Client: The target is a DUF2237 domain-containing protein, or possibly one domain of it, and the site is a mostly helical patch.

The target sequence is: MISFEHSNQSTPASKSPVGQPDRNVLGGTLAPCSLDPLTGFFRDGCCRSGPDDVGVHTVCAVMTKDFLIFTVAVGNDLVTPHPEWGFAGLVAGDHWCLCAARWLEAAQAGSAPPVILEATHERSLDVIPLALLKQNAFKQA

My starting nanobody is: EVQLVESGGGLVQAGESLRLSCAASGSTSSFYLAGWYRQPPGKQREGVAAIGRRGGTGYAESVKGRFAISKANAKNTVYLQMNSLRPEDTAVYYCKVSEGFKHYWGQGTQVTVSS

Computed backbone of the complex, before any changes:
């Protein structure tokens, strides 16, 4: 069965047009999110988005056990490997570019993973209030 | 205001089963998300299982295949079936339900698994 995970995974799309600088939710230059696992709508490690990214995969989040349990329960299975797509499944501690709506869904349920604000694209603000993102900012111990 | 009452905890031997129940009362008529958490002795609370409004389920790796979460919407009750229990499952188990940004916790029920 061929299945498309509609929120936080996608088959890599064609590259976005060159031109617009990518800014994070703090107004600075968008930092990379993760190269291992390799993340992002364009699979370039950055939570950049483009016209074909209907999921708005712009929130760089640090996976937690609580979030992974939650998101599977609501239909966003980020745990099951799909080697045919090059997706090994996520574990707690991995950094990943989440669909903004899936992150908000998790926040509403009290299960939001921490956010790396510097690596979270400003388009996330179309879906998520900045204050809510800041309340869930990742704090390096 | 939603109130949660857990039941079904107790002392059992390793390899045995327990079924926890969490009955919700108050103004909410259905759960958007329900889940079970546990706090082992001397450790922080950790997620165990969750069930969504449409019945999808998620589990911690340590309990996958042994525990099953379910719900009876007509009774506003969430269950955790715990099979093949191990001493490592010893903890206070808490039910949590969420509706929007409102989160409700039960008082906890003790589960003790002796070897």
């Amino acid at each position: 069965m061929i299945s498309f995970e509609h929120s936080n995974q996608s088959t890599p799309a064609s590259k976005s047009p060159v031109g617009q600088p990518d800014r994070n939710v703090l107004g600075g230059t968008l930092a990379p999110c993760s190269l291992d696992p390799l993340t992002g709508f364009f699979r370039d490690g950055c939570c950049r988005s483009g016209p074909d990214d209907v999921g708005v995969h712009t929130v760089c989040a640090v996976m937690t056990k609580d979030f992974l349990i939650f998101t599977v329960a609501v239909g966003n299975d980020l745990v099951t490997p799909h080697p045919e797509w090059g997706f090994a499944g996520l574990v707690a501690g991995d950094h990943w570019c989440l669909c903004a709506a899936r992150w908000l869904e998790a926040a509403q349920a009290g299960s939001a993973p921490p956010v790396i604000l510097e690596a979270t694209h400003e388009r996330s603000l179309d879906v998520i209030p900045l204050a809510l993102l800041k309340q869930n900012a990742f704090k390096q111990a | 205001e939603v109130q949660l009452v857990e039941s079904g905890g107790g002392l059992v031997q390793a390899g045995e089963s327990l079924r926890l129940s969490c009955a919700a009362s108050g103004s909410t008529s259905s759960f958007y998300l329900a889940g079970w958490y546990r706090q082992p002795p001397g450790k922080q609370r950790e997620g165990v299982a969750a069930i969504g409004r449409r019945g999808g389920t998620g589990y911690a790796e340590s309990v996958k295949g042994r525990f099953a979460i379910s719900k009876a919407n007509a009774k506003n009750t969430v269950y955790l079936q715990m099979n093949s229990l191990r001493p490592e499952d010893t903890a206070v188990y808490y039910c949590k339900v969420s509706e929007g940004f409102k989160h409700y916790w039960g008082q906890g029920t003790q589960v003790t698994v002796s070897s």

Consultant: All structures and binding effects here are computed predictions rather than measurements. Numbering runs sequentially along each chain, without an antibody scheme. The nanobody's CDR3 lies against target residues 107 to 110, while its framework Tyr37 hydrogen-bonds to target Asp66.

Client: In CDR2, Gly52 grazes target Ala73 and Val74. What does Gly52 to Arg do?

Consultant: It ranks far worse than the parent, with no reliable binding pose. The long, charged side chain probably fits poorly against those nonpolar residues.

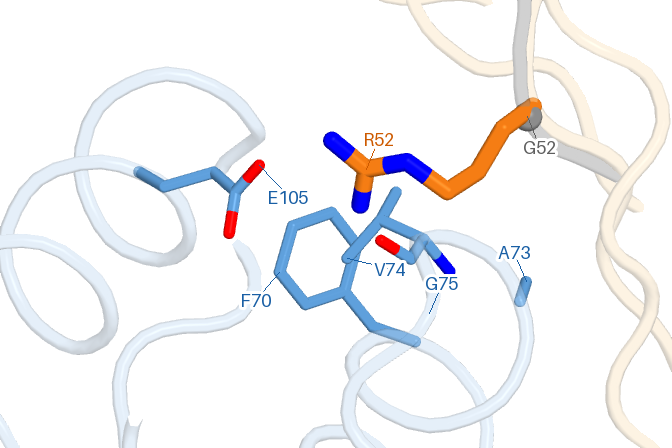
Gly52 to Arg is overlaid on the parent's pose near target Ala73 and Val74, with old side chain gray, new orange and target residues blue. In every panel, a dashed line is a polar contact in that particular model; some don't hold up in repeat predictions, and the text doesn't count them.

Client: And Gly52 to Arg with Lys96 to Arg? In CDR3, Lys96 hydrogen-bonds to the backbone of target Ala109 and Gly110.

Consultant: The pair is predicted to be very harmful, and its placement is uncertain. Arg52 alone could account for that, so we learn little about Arg96.

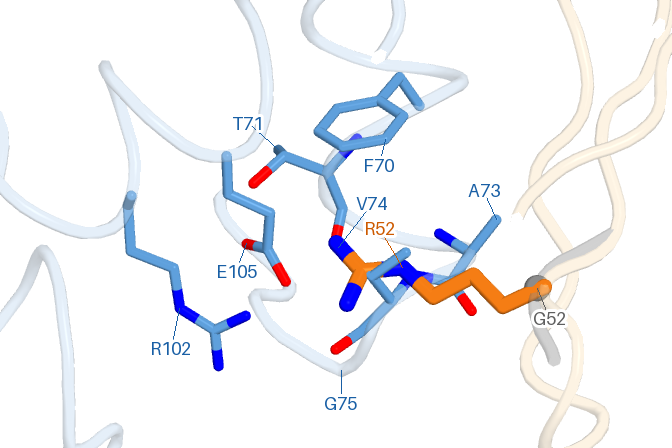
Gly52 to Arg in the double variant is overlaid on the parent's pose near target Phe70, Ala73 and Val74.

Client: Tyr32 in CDR1 hydrogen-bonds to target Glu105. What about Tyr32 to Gln?

Consultant: That is expected to enhance affinity, and the variant becomes the parent. The smaller, flexible Gln32 has no lasting target contact, so the contacts leave the gain unexplained.

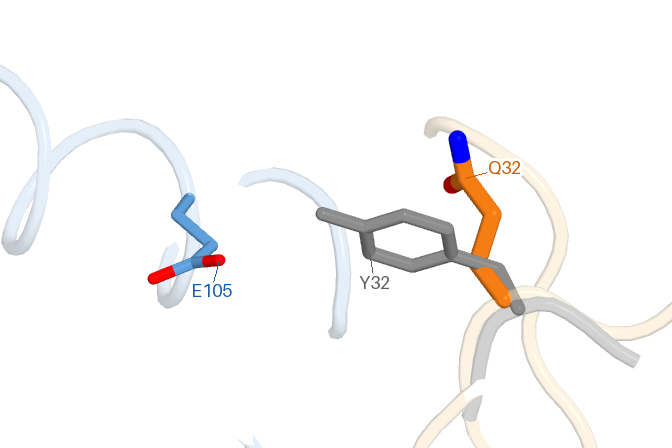
Tyr32 to Gln is shown with target Glu105.

Client: How about Gly56 to Trp with Phe101 to Gln? Gly56 in CDR2 brushes target Ala73, and Phe101 in CDR3 rests against target Ala107, Gln108 and Leu132.

Consultant: The modelled interaction gets much weaker, and no convincing pose emerges. Added bulk at 56, lost aromatic packing at 101, or both could be responsible.

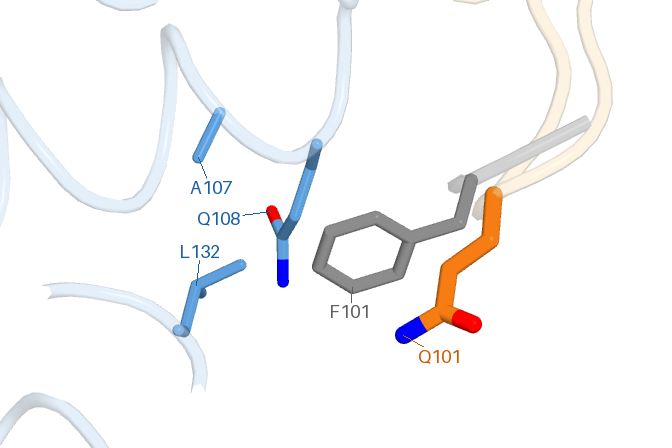
Phe101 to Gln is overlaid on the parent's pose near target Ala107, Gln108 and Leu132.

Client: At those same contacts, what about Gly56 to Pro with Phe101 to Trp?

Consultant: This variant ranks far worse and cannot be placed reliably. Proline may distort CDR2, and tryptophan may be too large for the phenylalanine's site, but neither effect is isolated.

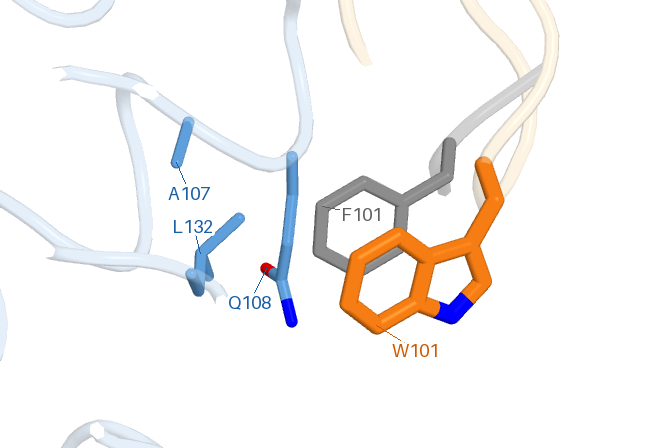
Phe101 to Trp is overlaid on the parent's pose beside target Ala107, Gln108 and Leu132.

Client: Leu33 in CDR1 sits against target Phe70, and Tyr59 in CDR2 skims target Ile69. What about Leu33 to Trp with Tyr59 to Phe?

Consultant: Together they are expected to reduce affinity. Trp33 reaches target Ala109 as well as Phe70, while Phe59 still skims Ile69. These contacts do not explain the loss.

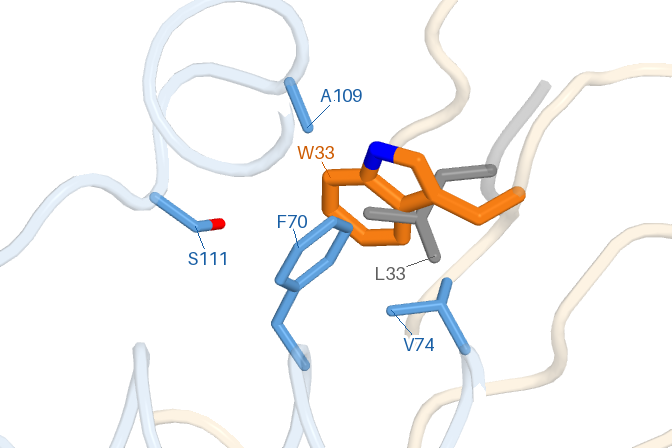
Leu33 to Trp is shown with target Phe70 and Ala109.

Client: What does Gly56 to Thr do alone, at its light contact with target Ala73?

Consultant: It is predicted to be very harmful, leaving no dependable pose. The loop may need glycine's small size or its freedom to adopt unusual backbone angles.

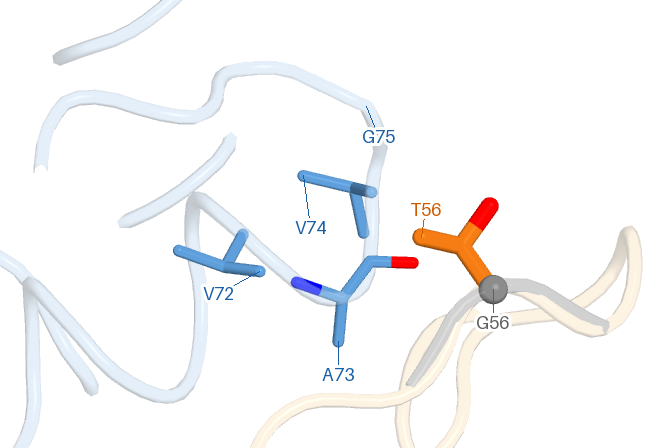
Gly56 to Thr is overlaid on the parent's pose near target Val72, Ala73 and Val74.

Client: And Phe101 to Gln alone, replacing the ring against target Ala107, Gln108 and Leu132?

Consultant: The modelled interaction becomes far weaker, with no trustworthy pose. A polar amide probably cannot replace the ring's hydrophobic packing.

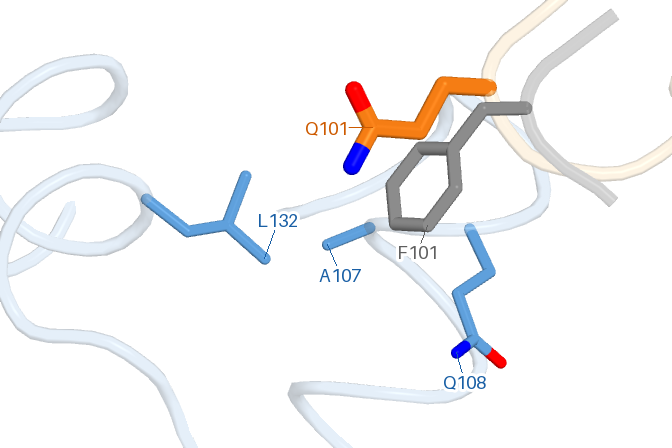
Phe101 to Gln is shown with target Ala107, Gln108 and Leu132.

Client: Gly58 in CDR2 lightly contacts target Ile69, Val72 and Ala73. How does Gly58 to Met fare?

Consultant: It ranks far worse, and its binding pose is unresolved. Methionine suits nonpolar neighbours, but there may be no room for it so near the helix.

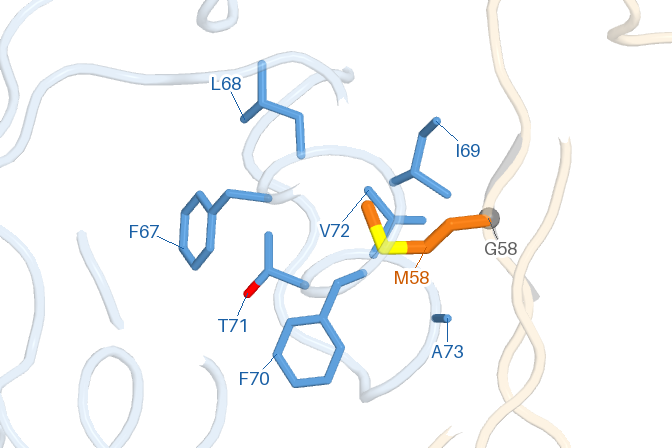
Gly58 to Met is overlaid on the parent's pose near target Ile69, Val72 and Ala73.

Client: His103 in CDR3 leans on target Ala109. What about His103 to Val?

Consultant: The modelled interaction gets stronger, so Val103 joins Gln32 in the parent. Valine only brushes target Gln108, Ala109 and Gly110. Binder Lys96 gains a hydrogen bond to target Ser111, while binder Ser98 loses its bond to the target's Ala109 backbone. The smaller residue may let CDR3 settle differently.

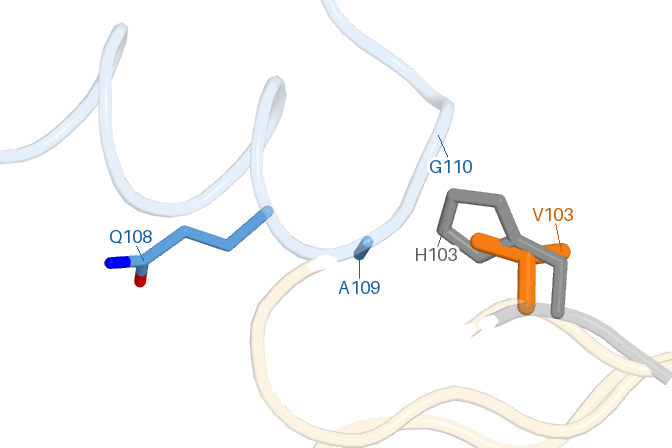
His103 to Val is shown with target Gln108, Ala109 and Gly110.

Client: What about Gly52 to Ala with Ser98 to Ala? Gly52 grazes target Ala73 and Val74, and Ser98 in CDR3 rests on target Ala109.

Consultant: The pair is predicted to be helpful, and both carry forward. Ala52 nestles against target Val74, Ala98 keeps the Ala109 contact, and binder Gln32 gains a hydrogen bond to the target's Glu105 backbone. Methyl groups plausibly suit these close, nonpolar contacts, though neither mutation can be credited alone.

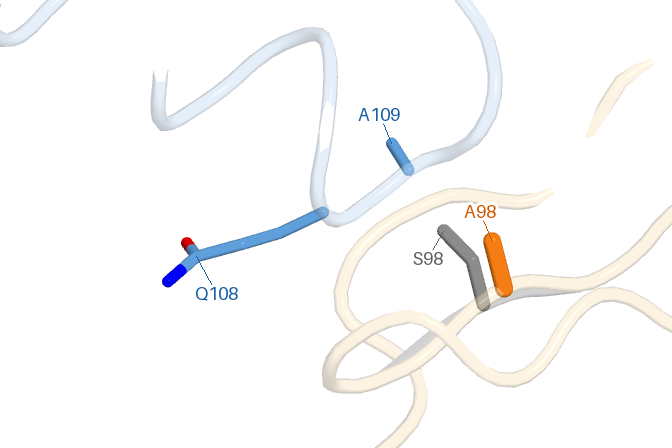
Ser98 to Ala is shown with target Gln108 and Ala109.

Client: Leu33 now meets target Phe70 and Ala109, and Ala52 meets target Val74. What about Leu33 to Trp with Ala52 to Ile?

Consultant: That is expected to reduce affinity sharply. Trp33 keeps both partners, Ile52 adds target Ala73, and binder Lys96 gains a hydrogen bond to the target's Gly110 backbone. However, binder Gln32 loses its bond to Glu105. The extra bulk may shift the fit, despite the added contacts.

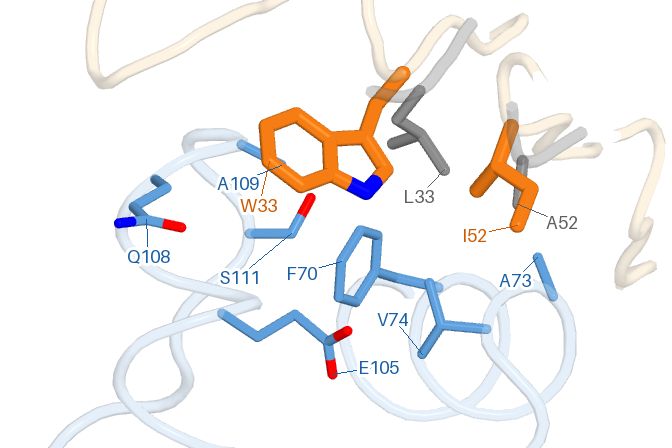
Leu33 to Trp and Ala52 to Ile are shown with target Phe70, Ala73, Val74 and Ala109.

Client: And Gly56 to Ser with Tyr59 to Phe? The old residues just reach target Ala73 and Ile69, respectively.

Consultant: The variant ranks far worse. Ser56 hydrogen-bonds to the target's Ala73 backbone, and Phe59 keeps its faint contact. Losing glycine may cost more than that bond repays, consistent with the other variants at 56, although Phe59 could contribute.

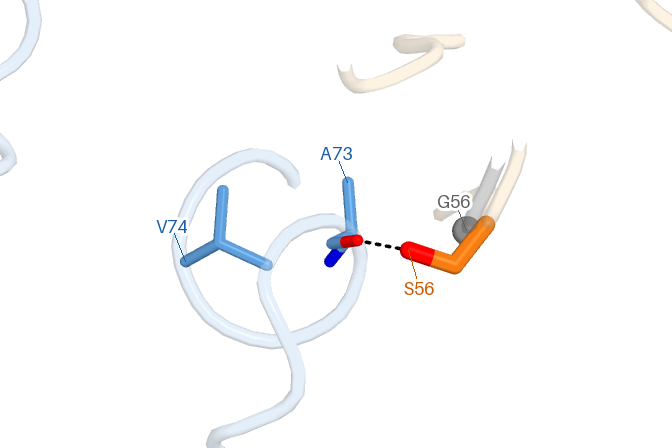
Gly56 to Ser is shown with target Ala73 and Val74.

Client: Ala50 in CDR2 skims target Ile69 and Ala73, while Ala98 sits on target Ala109. What about Ala50 to Tyr with Ala98 to Phe?

Consultant: These mutations are predicted to be very harmful together, and no credible pose remains. Either ring might crowd the interface.

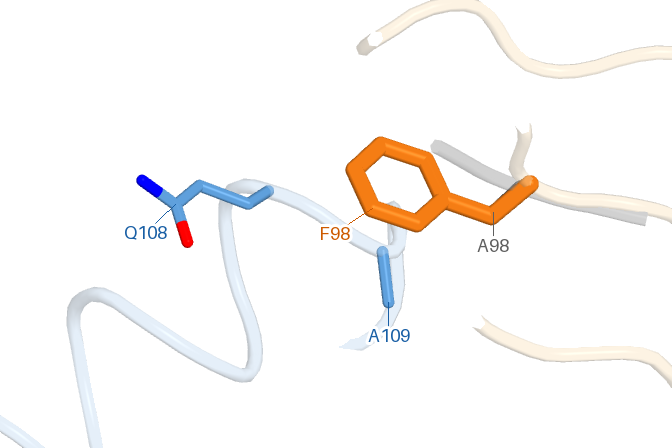
Ala98 to Phe is overlaid on the parent's pose near target Gln108 and Ala109.

Client: Lys96 hydrogen-bonds to target Ser111 and the Ala109 backbone. What does Lys96 to Glu do?

Consultant: The modelled interaction gets much weaker, with no settled pose. Glutamate reverses the charge and cannot donate hydrogen bonds as lysine does, which probably explains the loss.

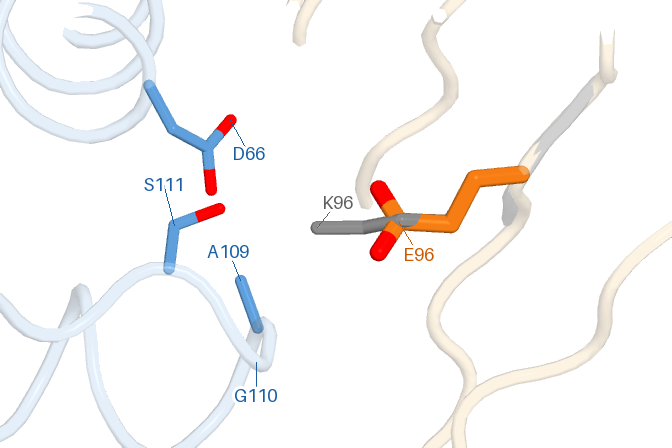
Lys96 to Glu is overlaid on the parent's pose near target Asp66, Ala109, Gly110 and Ser111.

Client: Which design is best overall?

Consultant: The one combining Tyr32 to Gln, Gly52 to Ala, Ser98 to Ala and His103 to Val. It ranks far better than the start, and its interface is confidently predicted.

Its sequence is: EVQLVESGGGLVQAGESLRLSCAASGSTSSFQLAGWYRQPPGKQREGVAAIARRGGTGYAESVKGRFAISKANAKNTVYLQMNSLRPEDTAVYYCKVAEGFKVYWGQGTQVTVSS

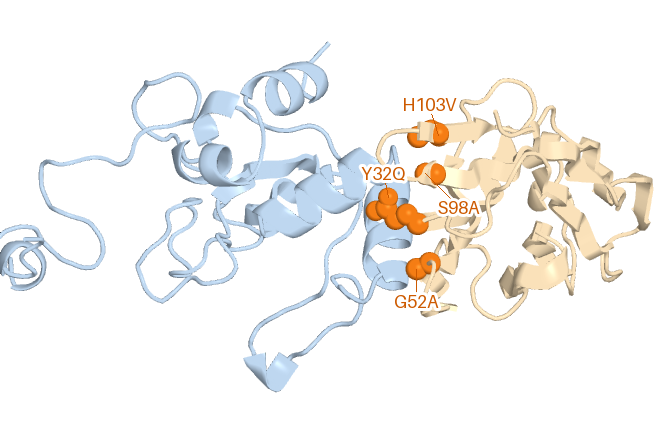
The final complex shows the target in pale blue and the binder in pale orange, with mutated side chains as orange spheres.

Client: What does this target want from a binder?

Consultant: The predictions favor hydrophobic packing from Phe101 against target Ala107, Gln108 and Leu132, and from Leu33 against target Phe70 and Ala109. Hydrogen bonds link Lys96 to target Ala109 and Ser111, Gln32 to target Glu105, and the unvaried Tyr37 to target Asp66.

Around those contacts, they favor compact binder residues: the alanine pair at 52 and 98, valine at 103, and glycine at 56 and 58. They argue against arginine at 52, glutamate at 96 and glutamine at 101. Bulky replacements at 33, 50 and 98 also look unfavorable, as does isoleucine at 52, though that evidence comes only from paired mutations.